# Mutating an antibody against a putative acetyltransferase

Target, a putative acetyltransferase: MEVIHDKVNNRFVINIDGLDSFVEYSLNEKEMNLYHTYTPPQLRGKGLAEKVVLSAIEYAKENSLKVIPSCSYVAVFMQRHPEYSELLK

Starting antibody Fv, numbered sequentially along each chain: VH: QVQLQQSGAELVKPGASVKLSCKASGYTLTDSSLQWVKQRPGQGLEWIGEIIPVDEDANYNQKFKGKATLTVDTSSSTAYMQLSSLTSEDSAVYYCANYYGYIVYWGQGTTLTVSS VL: DVVMTQTPLSLPVSLGDQASISCRSSQSLPKSYSYLGLHWYLQKPGQSPKLLIYKASERASGVPDRFSGSGSGTDFTLKISRVEAEDLGVYFCSQLLGSITTFGGGTKLEIK

Structure prediction before any mutation:
């Protein structure tokens, strides 16, 4: 299961059998605002939300972006992963 | 107003299973992390695990793997914890707690008594 | 596993006293992690815990400014500048690291 960076729709997505699990963002030159995380009911219990969020965080790190954890899933993720805490705005 | 309403007290026999519930209101369940905590009488707080409603993924304290099973029904905004193979060591108050961003809300607790 | 050790276990006070409660982690918490994952709770008799302080130093909504949190690394402190009757109960710290949350053993704030 590979995460795709969908730059047209501003999201990191995994597609399985036509269903999308994703995290959505808005972006400026310095900041990536991760504001919505979704997994369809059929795909739940597989750790897909963690995979798409991790991909977004690594992209922000590689591109020197600060992260704004606007959805609660991402906020808890950042609390549990101190290795990414320097990305927080 | 965020509220977590837990199911009522349970009295069960050793070896049985029980399913405790935690109904959320006042917010969108999928925007949160729901955690479960055990407190024996006069004792501290012990973390059991969490369920992430957005993808229904669960993480457990190793001590509770095989004992506790966490699920969620997002259509009814209700989280569940099943405890299996009950012993007297499982007698405690069980809390659900909701992590919504950095803010934490607690349910009122459910008292479980395991007695022969 | 990160162990959180609270001291004292029991803290007898008179109303109006200052109170100081310590929470020490078995591992040094990164500065950013300390501010994100360290929380303080008050559990009054017969009640569930209530959040007082999040991110080591931020007061939750409705918490009086006589409560303050501070610390970094391994050492964290909750201070109450003037204890009131409504402050009596058991105080817990907590921390989040990876896939597990741990709590301090608790400090009972009680009348002398």
């Amino acid at each position: 299961m590979e995460v795709i960076h969908d730059k047209v729709n501003n999201r990191f997505v995994i597609n399985i059998d036509g269903l999308d699990s994703f995290v959505e963002y808005s972006l400026n030159e310095k900041e990536m605002n991760l504001y919505h995380t979704y997994t369809p009911p059929q795909l739940r219990g597989k750790g897909l939300a963690e995979k798409v969020v991790l991909s977004a965080i690594e992209y922000a790190k590689e591109n020197s972006l600060k992260v704004i954890p606007s959805c609660s899933y991402v906020a808890v993720f950042m609390q549990r992963h101190p290795e990414y805490s320097e990305l927080l705005k | 107003q965020v509220q977590l309403q837990q199911s009522g007290a349970e009295l069960v026999k050793p070896g049985a299973s029980v399913k405790l519930s935690c109904k959320a209101s006042g917010y969108t369940l999928t925007d949160s992390s729901l955690q479960w905590v055990k407190q024996r009488p006069g004792q501290g707080l012990e973390w059991i695990g969490e369920i992430i409603p957005v993808d229904e993924d669960a993480n457990y304290n190793q001590k509770f793997k095989g004992k506790a099973t966490l699920t969620v029904d997002t259509s009814s905004s209700t989280a569940y914890m099943q405890l299996s193979s009950l012993t007297s060591e499982d007698s405690a108050v069980y809390y659900c707690a909701n992590y919504y961003g950095y803010i934490v809300y607690w349910g009122q607790g459910t008292t479980l008594t395991v007695s022969s | 596993d990160v162990v959180m050790t609270q001291t004292p276990l029991s803290l007898p006070v008179s109303l109006g006293d200052q109170a100081s409660i310590s929470c020490r982690s078995s591992q040094s918490l990164p500065k950013s992690y300390s501010y994100l994952g360290l929380h303080w709770y008050l559990q009054k008799p017969g009640q569930s815990p209530k959040l007082l302080i999040y991110k080591a130093s931020e007061r939750a909504s409705g918490v009086p400014d006589r409560f303050s949190g501070s610390g970094s690394g391994t050492d964290f402190t909750l201070k109450i500048s003037r204890v009131e009757a409504e402050d009596l109960g058991v105080y817990f710290c907590s921390q989040l690291l990876g896939s597990i949350t741990t709590f301090g053993g608790g400090t009972k704030l009680e009348i002398k």

All structures and effects here are computed predictions, not experimental measurements.

## Trial 1: VL T to S at position 101

Would you expect this mutation to loosen the starting design's hold on the target?

Prediction: yes, it loosens. VL T101 hydrogen-bonds to target R80, whereas the variant has no reliable pose. Serine keeps the hydroxyl, so threonine's methyl group may help position it. The starting design remains the reference, the best so far, on which each trial builds.

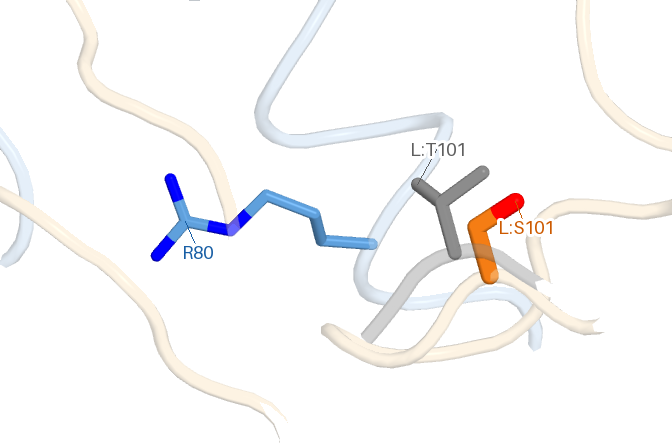
VL T to S at position 101 beside target R80, with the old side chain gray, the new one orange and the target blue. Throughout, dashed lines are the polar contacts of just the one model drawn; the description keeps to bonds found in a majority of the models.

## Trial 2: VL L to A at position 96

Does this mutation make the binder stickier?

Prediction: no, much less sticky. VL L96 rests against target Q79 and R80, and alanine is probably too short to fill that space. The variant cannot be placed with confidence, and the reference stays.

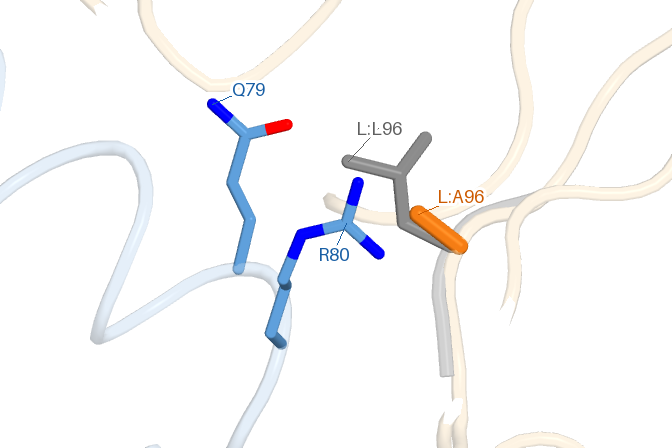
VL L to A at position 96, overlaid on the earlier pose, with target Q79 and R80.

## Trial 3: VH S to A at position 33 and Q to E at position 35

Is this variant a gain, a loss or neutral for binding?

Prediction: a gain. VH A33 only grazes target V76, which serine packed against, and VH E35, like the glutamine, hardly reaches target R80. Elsewhere, VH W47 meets R80 and VH I52 meets V76. The VH T30 backbone replaces those of VH D31 and G101 in bonding to target S72, and VH V54 leaves target Y73.

A negative charge near R80 plausibly helps, but neither mutation is tested alone. Both enter the reference.

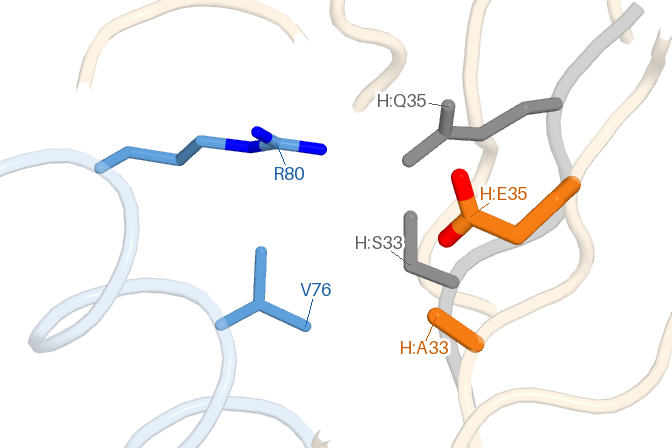
VH S to A at position 33 and Q to E at position 35, with target V76 and R80.

## Trial 4: VH T to D at position 30; VL S to R at position 32 and L to Y at position 36

Do these mutations leave binding unchanged?

Prediction: no, binding drops sharply. In the reference, the VH T30 backbone bonds to target S72, VL S32 skims target S85, L88 and K89, and VL L36 lies against target Q79. Larger side chains might crowd this edge, but without a dependable pose the cause stays open. None is kept.

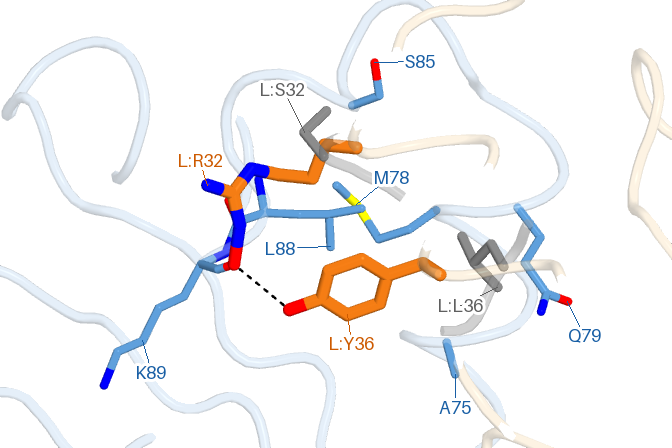
VL S to R at position 32 and L to Y at position 36, with target Q79, S85, L88 and nearby residues.

## Trial 5: VH E to Q at position 35, V to H at position 54, D to M at position 57 and Y to H at position 99

Would you expect these mutations to loosen the hold?

Prediction: yes, greatly. They remove negative charges near target R80 and Y73, replace VH V54 against target T37, and shorten VH Y99, which contacts target V76 and hydrogen-bonds to Q79. No credible pose emerges to separate these effects, and the reference stands.

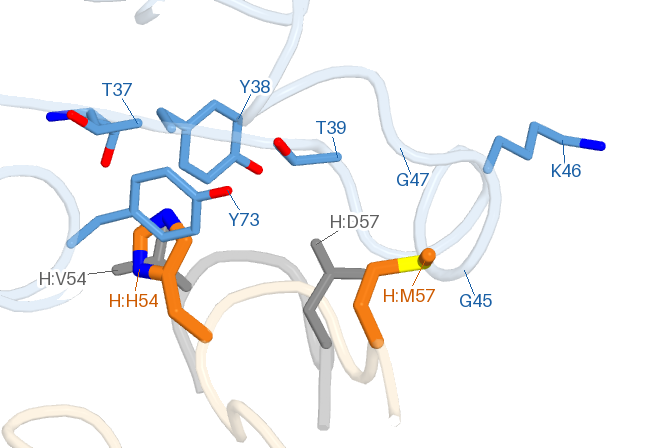
VH V to H at position 54 and D to M at position 57, with target T37 to T39, G45 to G47 and Y73.

## Trial 6: VH D to Y at position 55

Does this mutation make the binder stickier?

Prediction: yes, stickier. Aspartate already touches target T39, A49 and Y73 and forms a backbone hydrogen bond with G45. Tyrosine retains these, extends the packing to T37, Y38 and R44, and hydrogen-bonds to the T37 side chain and the T37 and Y38 backbone. A large ring with a polar tip seems to suit this site.

The pose shifts, bringing VH D57 to target G47 and E50, while some contacts, including VH T30 with target S72, disappear. VH Y55 joins the reference.

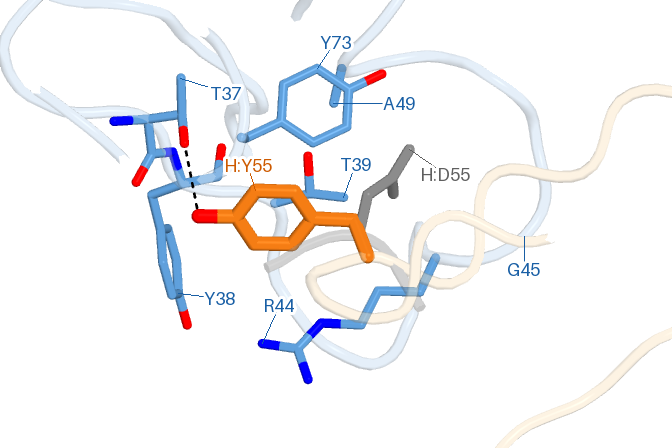
VH D to Y at position 55, with target T37 to T39, R44, G45, A49 and Y73.

## Trial 7: VH Y to H at position 55; VL S to W at position 99

Is this variant a gain, a loss or neutral for binding?

Prediction: a large loss, with no trustworthy pose. Histidine probably cannot match tyrosine's reach to target T37 and Y38. Tryptophan may also crowd the spot where VL S99 bonds through its backbone to target R80 and touches H81. Both are dropped.

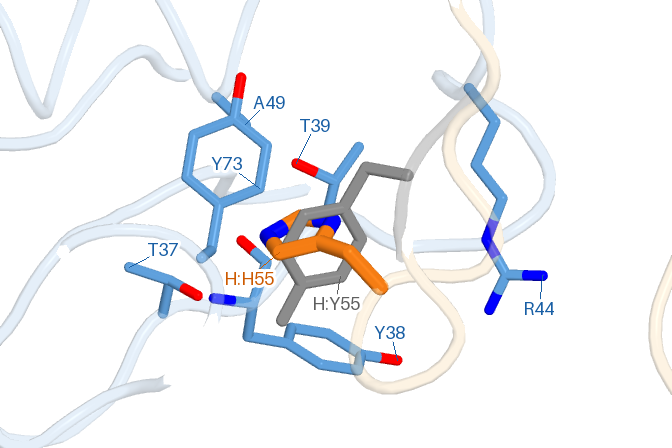
VH Y to H at position 55, with target T37 to T39, R44, A49 and Y73.

## Trial 8: VH Y to D at position 55; VL Y to R at position 33 and I to R at position 100

Do these mutations leave binding unchanged?

Prediction: no, binding falls steeply. In a shifted pose, VH D55 retains only target Y73, and VH D57 loses target G47 and E50. VL R33 gives up the tyrosine's packing against target P82 and E83. VL R100 remains marginal but brings positive charge near target R80, which may be unfavorable. The reference stays.

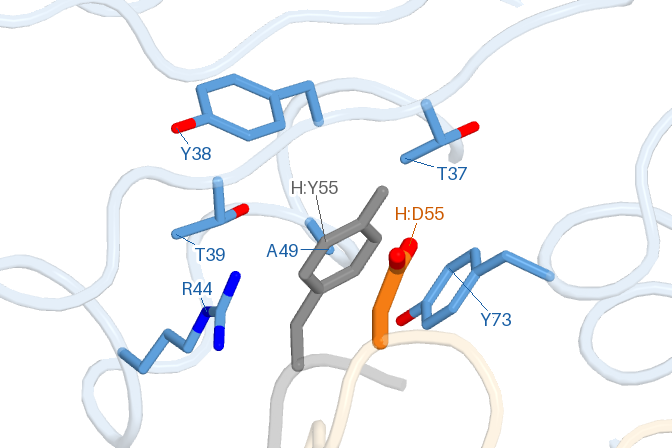
VH Y to D at position 55, with target T37 to T39, R44, A49 and Y73.

## Trial 9: VH E to Q at position 35 and Y to D at position 55; VL S to R at position 32 and S to G at position 34

Would you expect these mutations to loosen the hold?

Prediction: yes, considerably. In the current reference, VH E35 forms a salt bridge with target R80, which neutral glutamine cannot do. The VH Y55 ring also goes, as does the serine at VL 32 that bonds to target E86. VL S34 has no stable contact to lose. The variant's pose is uncertain, and nothing carries forward.

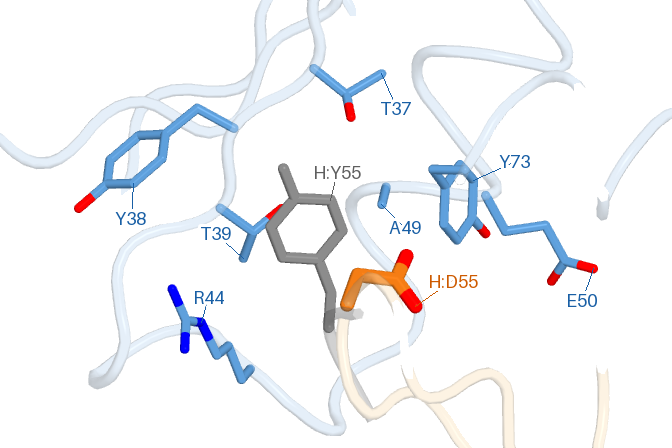
VH Y to D at position 55, overlaid on the earlier pose, with target T37 to T39, R44, A49, E50 and Y73.

## Trial 10: VH Y to D at position 55, D to M at position 57 and Y to H at position 100

Do these mutations make the binder stickier?

Prediction: no, less sticky. VH D55 keeps only target G45 and A49. VH M57 lies against target G45 and G47 but lacks aspartate's hydrogen bonds to G47, E50 and Y73. VH H100 loses a faint contact with target Q79. The pose shifts, and new contacts from VH V54 and E56 apparently fail to compensate. The reference stands.

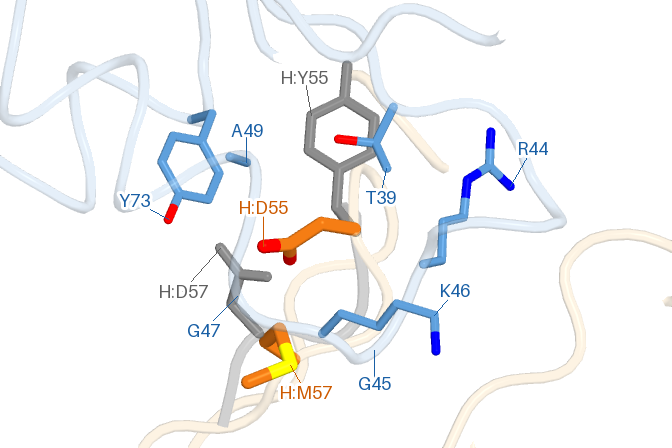
VH Y to D at position 55 and D to M at position 57, with target T39, R44 to G47, A49 and Y73.

## Trial 11: VL L to F at position 97

Is this variant a gain, a loss or neutral for binding?

Prediction: roughly neutral. Leucine and phenylalanine both lie against target E83, and the ring finds no new partner. The reference keeps leucine.

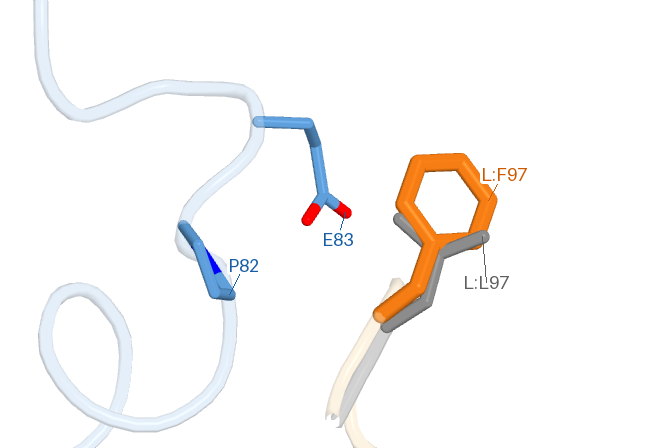
VL L to F at position 97, with target P82 and E83.

## Trial 12: VH S to T at position 32 and D to S at position 57; VL G to L at position 98 and S to Y at position 99

Do these mutations leave binding unchanged?

Prediction: no, binding goes far down. VH S32 only brushes target V76, but serine may be too short to replace the hydrogen bonds of VH D57. Added bulk could also disturb the backbone bonds of VL G98 and S99 to target E83 and R80, respectively. No convincing pose tests these ideas, and all are discarded.

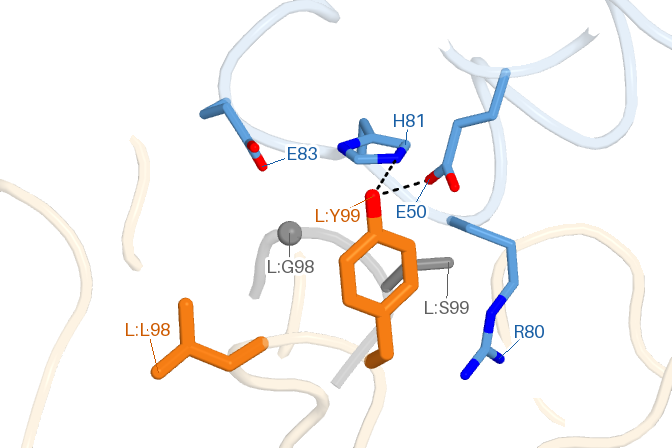
VL G to L at position 98 and S to Y at position 99, with target E50, R80, H81 and E83.

## Trial 13: VL Y to S at position 33, L to F at position 97 and G to K at position 98

Would you expect these mutations to loosen the hold?

Prediction: no, they tighten it. VL S33 trades tyrosine's packing for a hydrogen bond to the target P82 backbone. VL K98 preserves glycine's backbone bond to target E83 and adds packing there, placing a positive side chain by an acidic one. VH Y102 also gains contact with target Q79.

VL F97 still rests on E83 and was about neutral alone, so the other mutations probably matter more. All three enter the reference.

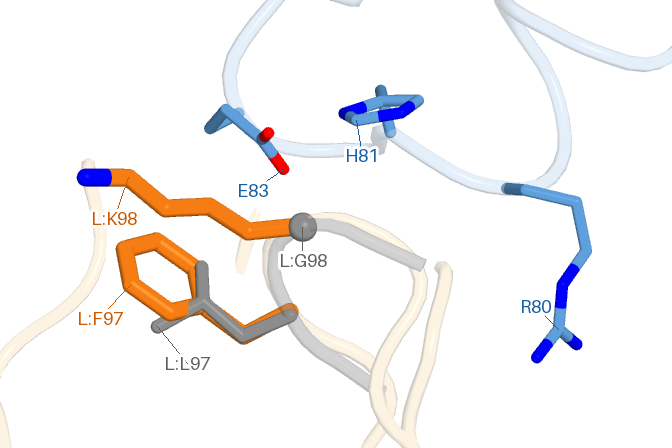
VL L to F at position 97 and G to K at position 98, with target R80, H81 and E83.

## Trial 14: VH Y to D at position 55; VL S to K at position 32

Do these mutations make the binder stickier?

Prediction: no, far less sticky. VH D55 hydrogen-bonds to target T39 but loses T37, Y38 and R44, while VH D57 lets go of target E50 and Y73. VL K32 forfeits serine's bond to target E86 and just grazes S85. Neither is kept.

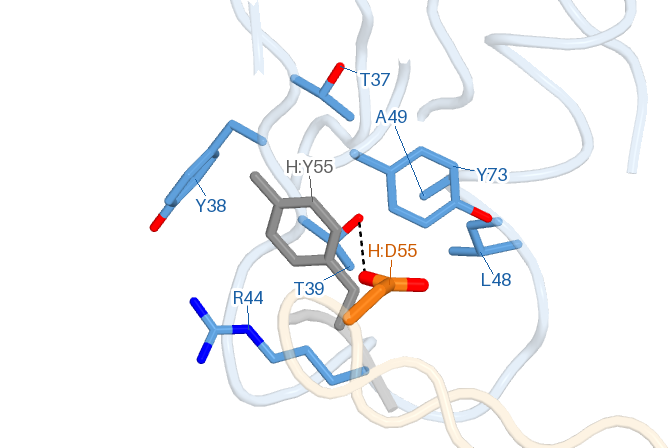
VH Y to D at position 55, with target T37 to T39, R44, L48, A49 and Y73.

## Trial 15: VH Y to G at position 55 and Y to N at position 99

Is this variant a gain, a loss or neutral for binding?

Prediction: a loss. Glycine leaves only a faint contact with target Y73 in place of the VH Y55 network. VH N99 gains a hydrogen bond to target R80 but no longer covers Q79. Emptying the site at position 55 is the likelier cause, though it is not isolated. The reference stays.

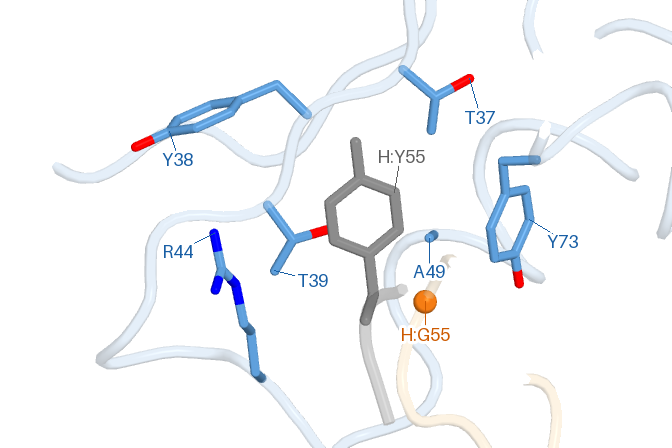
VH Y to G at position 55, with target T37 to T39, R44, A49 and Y73.

## Trial 16: VH L to F at position 29 and V to L at position 54; VL S to R at position 32 and Y to E at position 35

Do these mutations leave binding unchanged?

Prediction: no, binding goes up. VH L54 sits against target Y73, as valine did. VL R32 exchanges serine's contact with target E86 for packing against S85 and a bond to its backbone. VH 29 and VL 35 make no lasting contact before or after.

The contacts do not clearly explain the gain. VL R32 also appeared in trials 4 and 9, a reminder that a group's result says little about each member. All four join the reference.

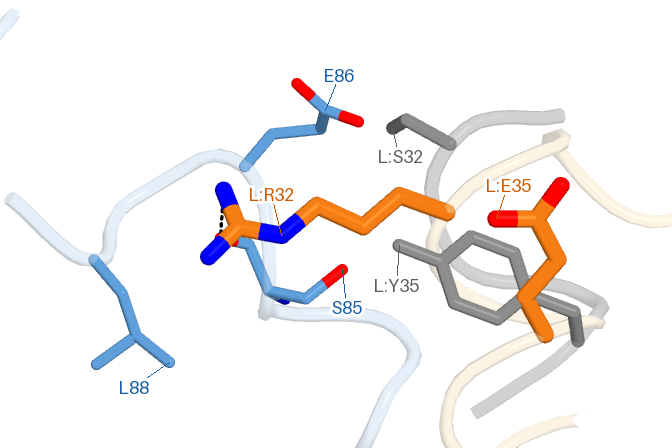
VL S to R at position 32 and Y to E at position 35, with target S85, E86 and L88.

## Trial 17: VH L to D at position 54

Would you expect this mutation to loosen the hold?

Prediction: yes, it loosens. Aspartate still touches target Y73 and adds a hydrogen bond to S72, but bonds from VH Y55, D57 and G101 to target T37, G47 and Q79, respectively, are lost. A nonpolar side chain seems to support the surrounding fit better. Leucine stays.

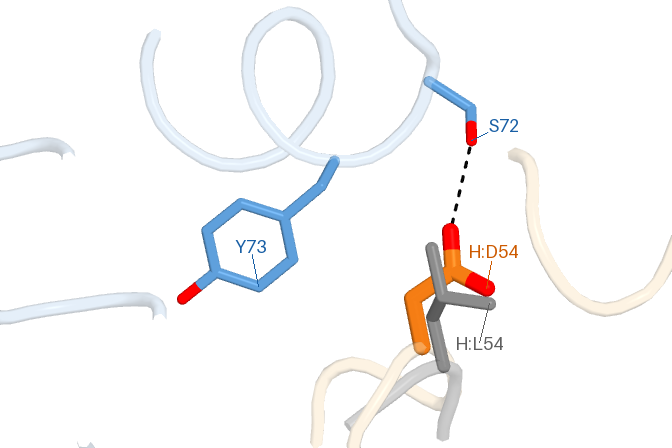
VH L to D at position 54, with target S72 and Y73.

## Trial 18: VH E to Y at position 56 and Y to D at position 99

Do these mutations make the binder stickier?

Prediction: no, about equally sticky. VH Y56 lies against target R44, as glutamate did. VH D99 gains a salt bridge with target R80, but it and VH G101 and Y102 lose contact with target Q79. These changes may cancel out, and the reference stands.

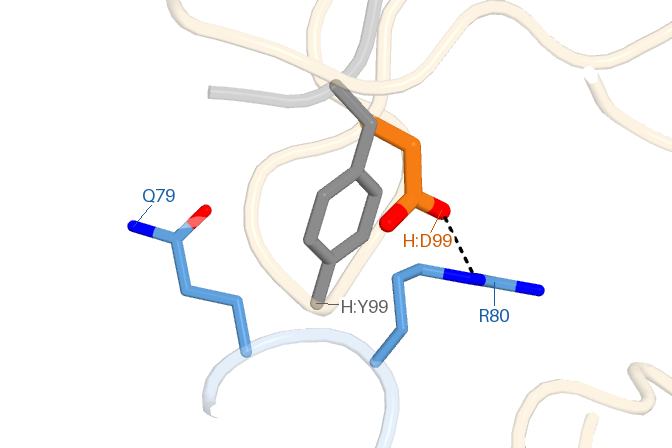
VH Y to D at position 99, with target Q79 and R80.

## What the predictions favor

The best design comes from trial 16 and combines the mutations of trials 3, 6, 13 and 16. It is predicted to bind far better than the start, with a confidently modelled interface.

Final design: VH: QVQLQQSGAELVKPGASVKLSCKASGYTFTDSALEWVKQRPGQGLEWIGEIIPLYEDANYNQKFKGKATLTVDTSSSTAYMQLSSLTSEDSAVYYCANYYGYIVYWGQGTTLTVSS VL: DVVMTQTPLSLPVSLGDQASISCRSSQSLPKRSSELGLHWYLQKPGQSPKLLIYKASERASGVPDRFSGSGSGTDFTLKISRVEAEDLGVYFCSQLFKSITTFGGGTKLEIK

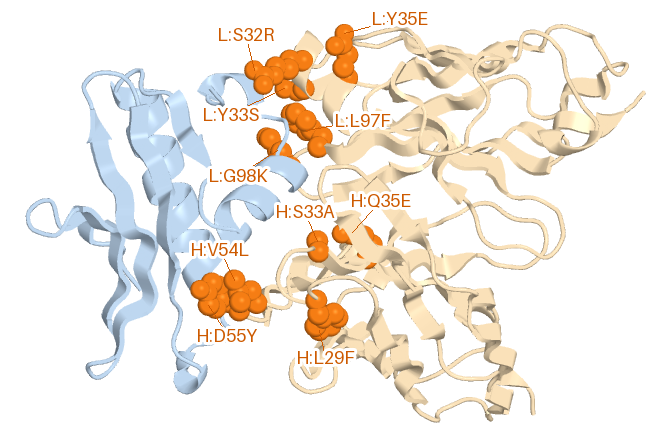
The final complex, with the target pale blue, the binder pale orange and side chains that differ from the start as orange spheres.

The predictions favor tyrosine at VH 55, filling the site lined by target T37 to T39, R44, A49 and Y73. This is the only gain traced to a single mutation, and every variant replacing it fares worse. Beside it, they favor nonpolar VH I52 and L54 against target Y73, with VH D57 supplying hydrogen bonds.

Target R80 is the other anchor. The favored arrangement surrounds it with acidic VH E35 and E50, packing from VH Y99 and VL L96, and hydrogen bonds from VL T101 and the VL S99 backbone. At the edge, VL R32, S33 and K98 suit target S85, P82 and E83, respectively, although their individual contributions are unresolved. VL 97 accepts leucine or phenylalanine.

The predictions argue against shrinking VH Y55, VL L96 or VL T101, and against aspartate at VH 54. Bulky residues at VL 99 and removal of the charge at VH 35 or 57 also look risky, though these are tested only alongside other mutations. A new hydrogen bond or salt bridge may bring no predicted benefit when it costs neighboring contacts.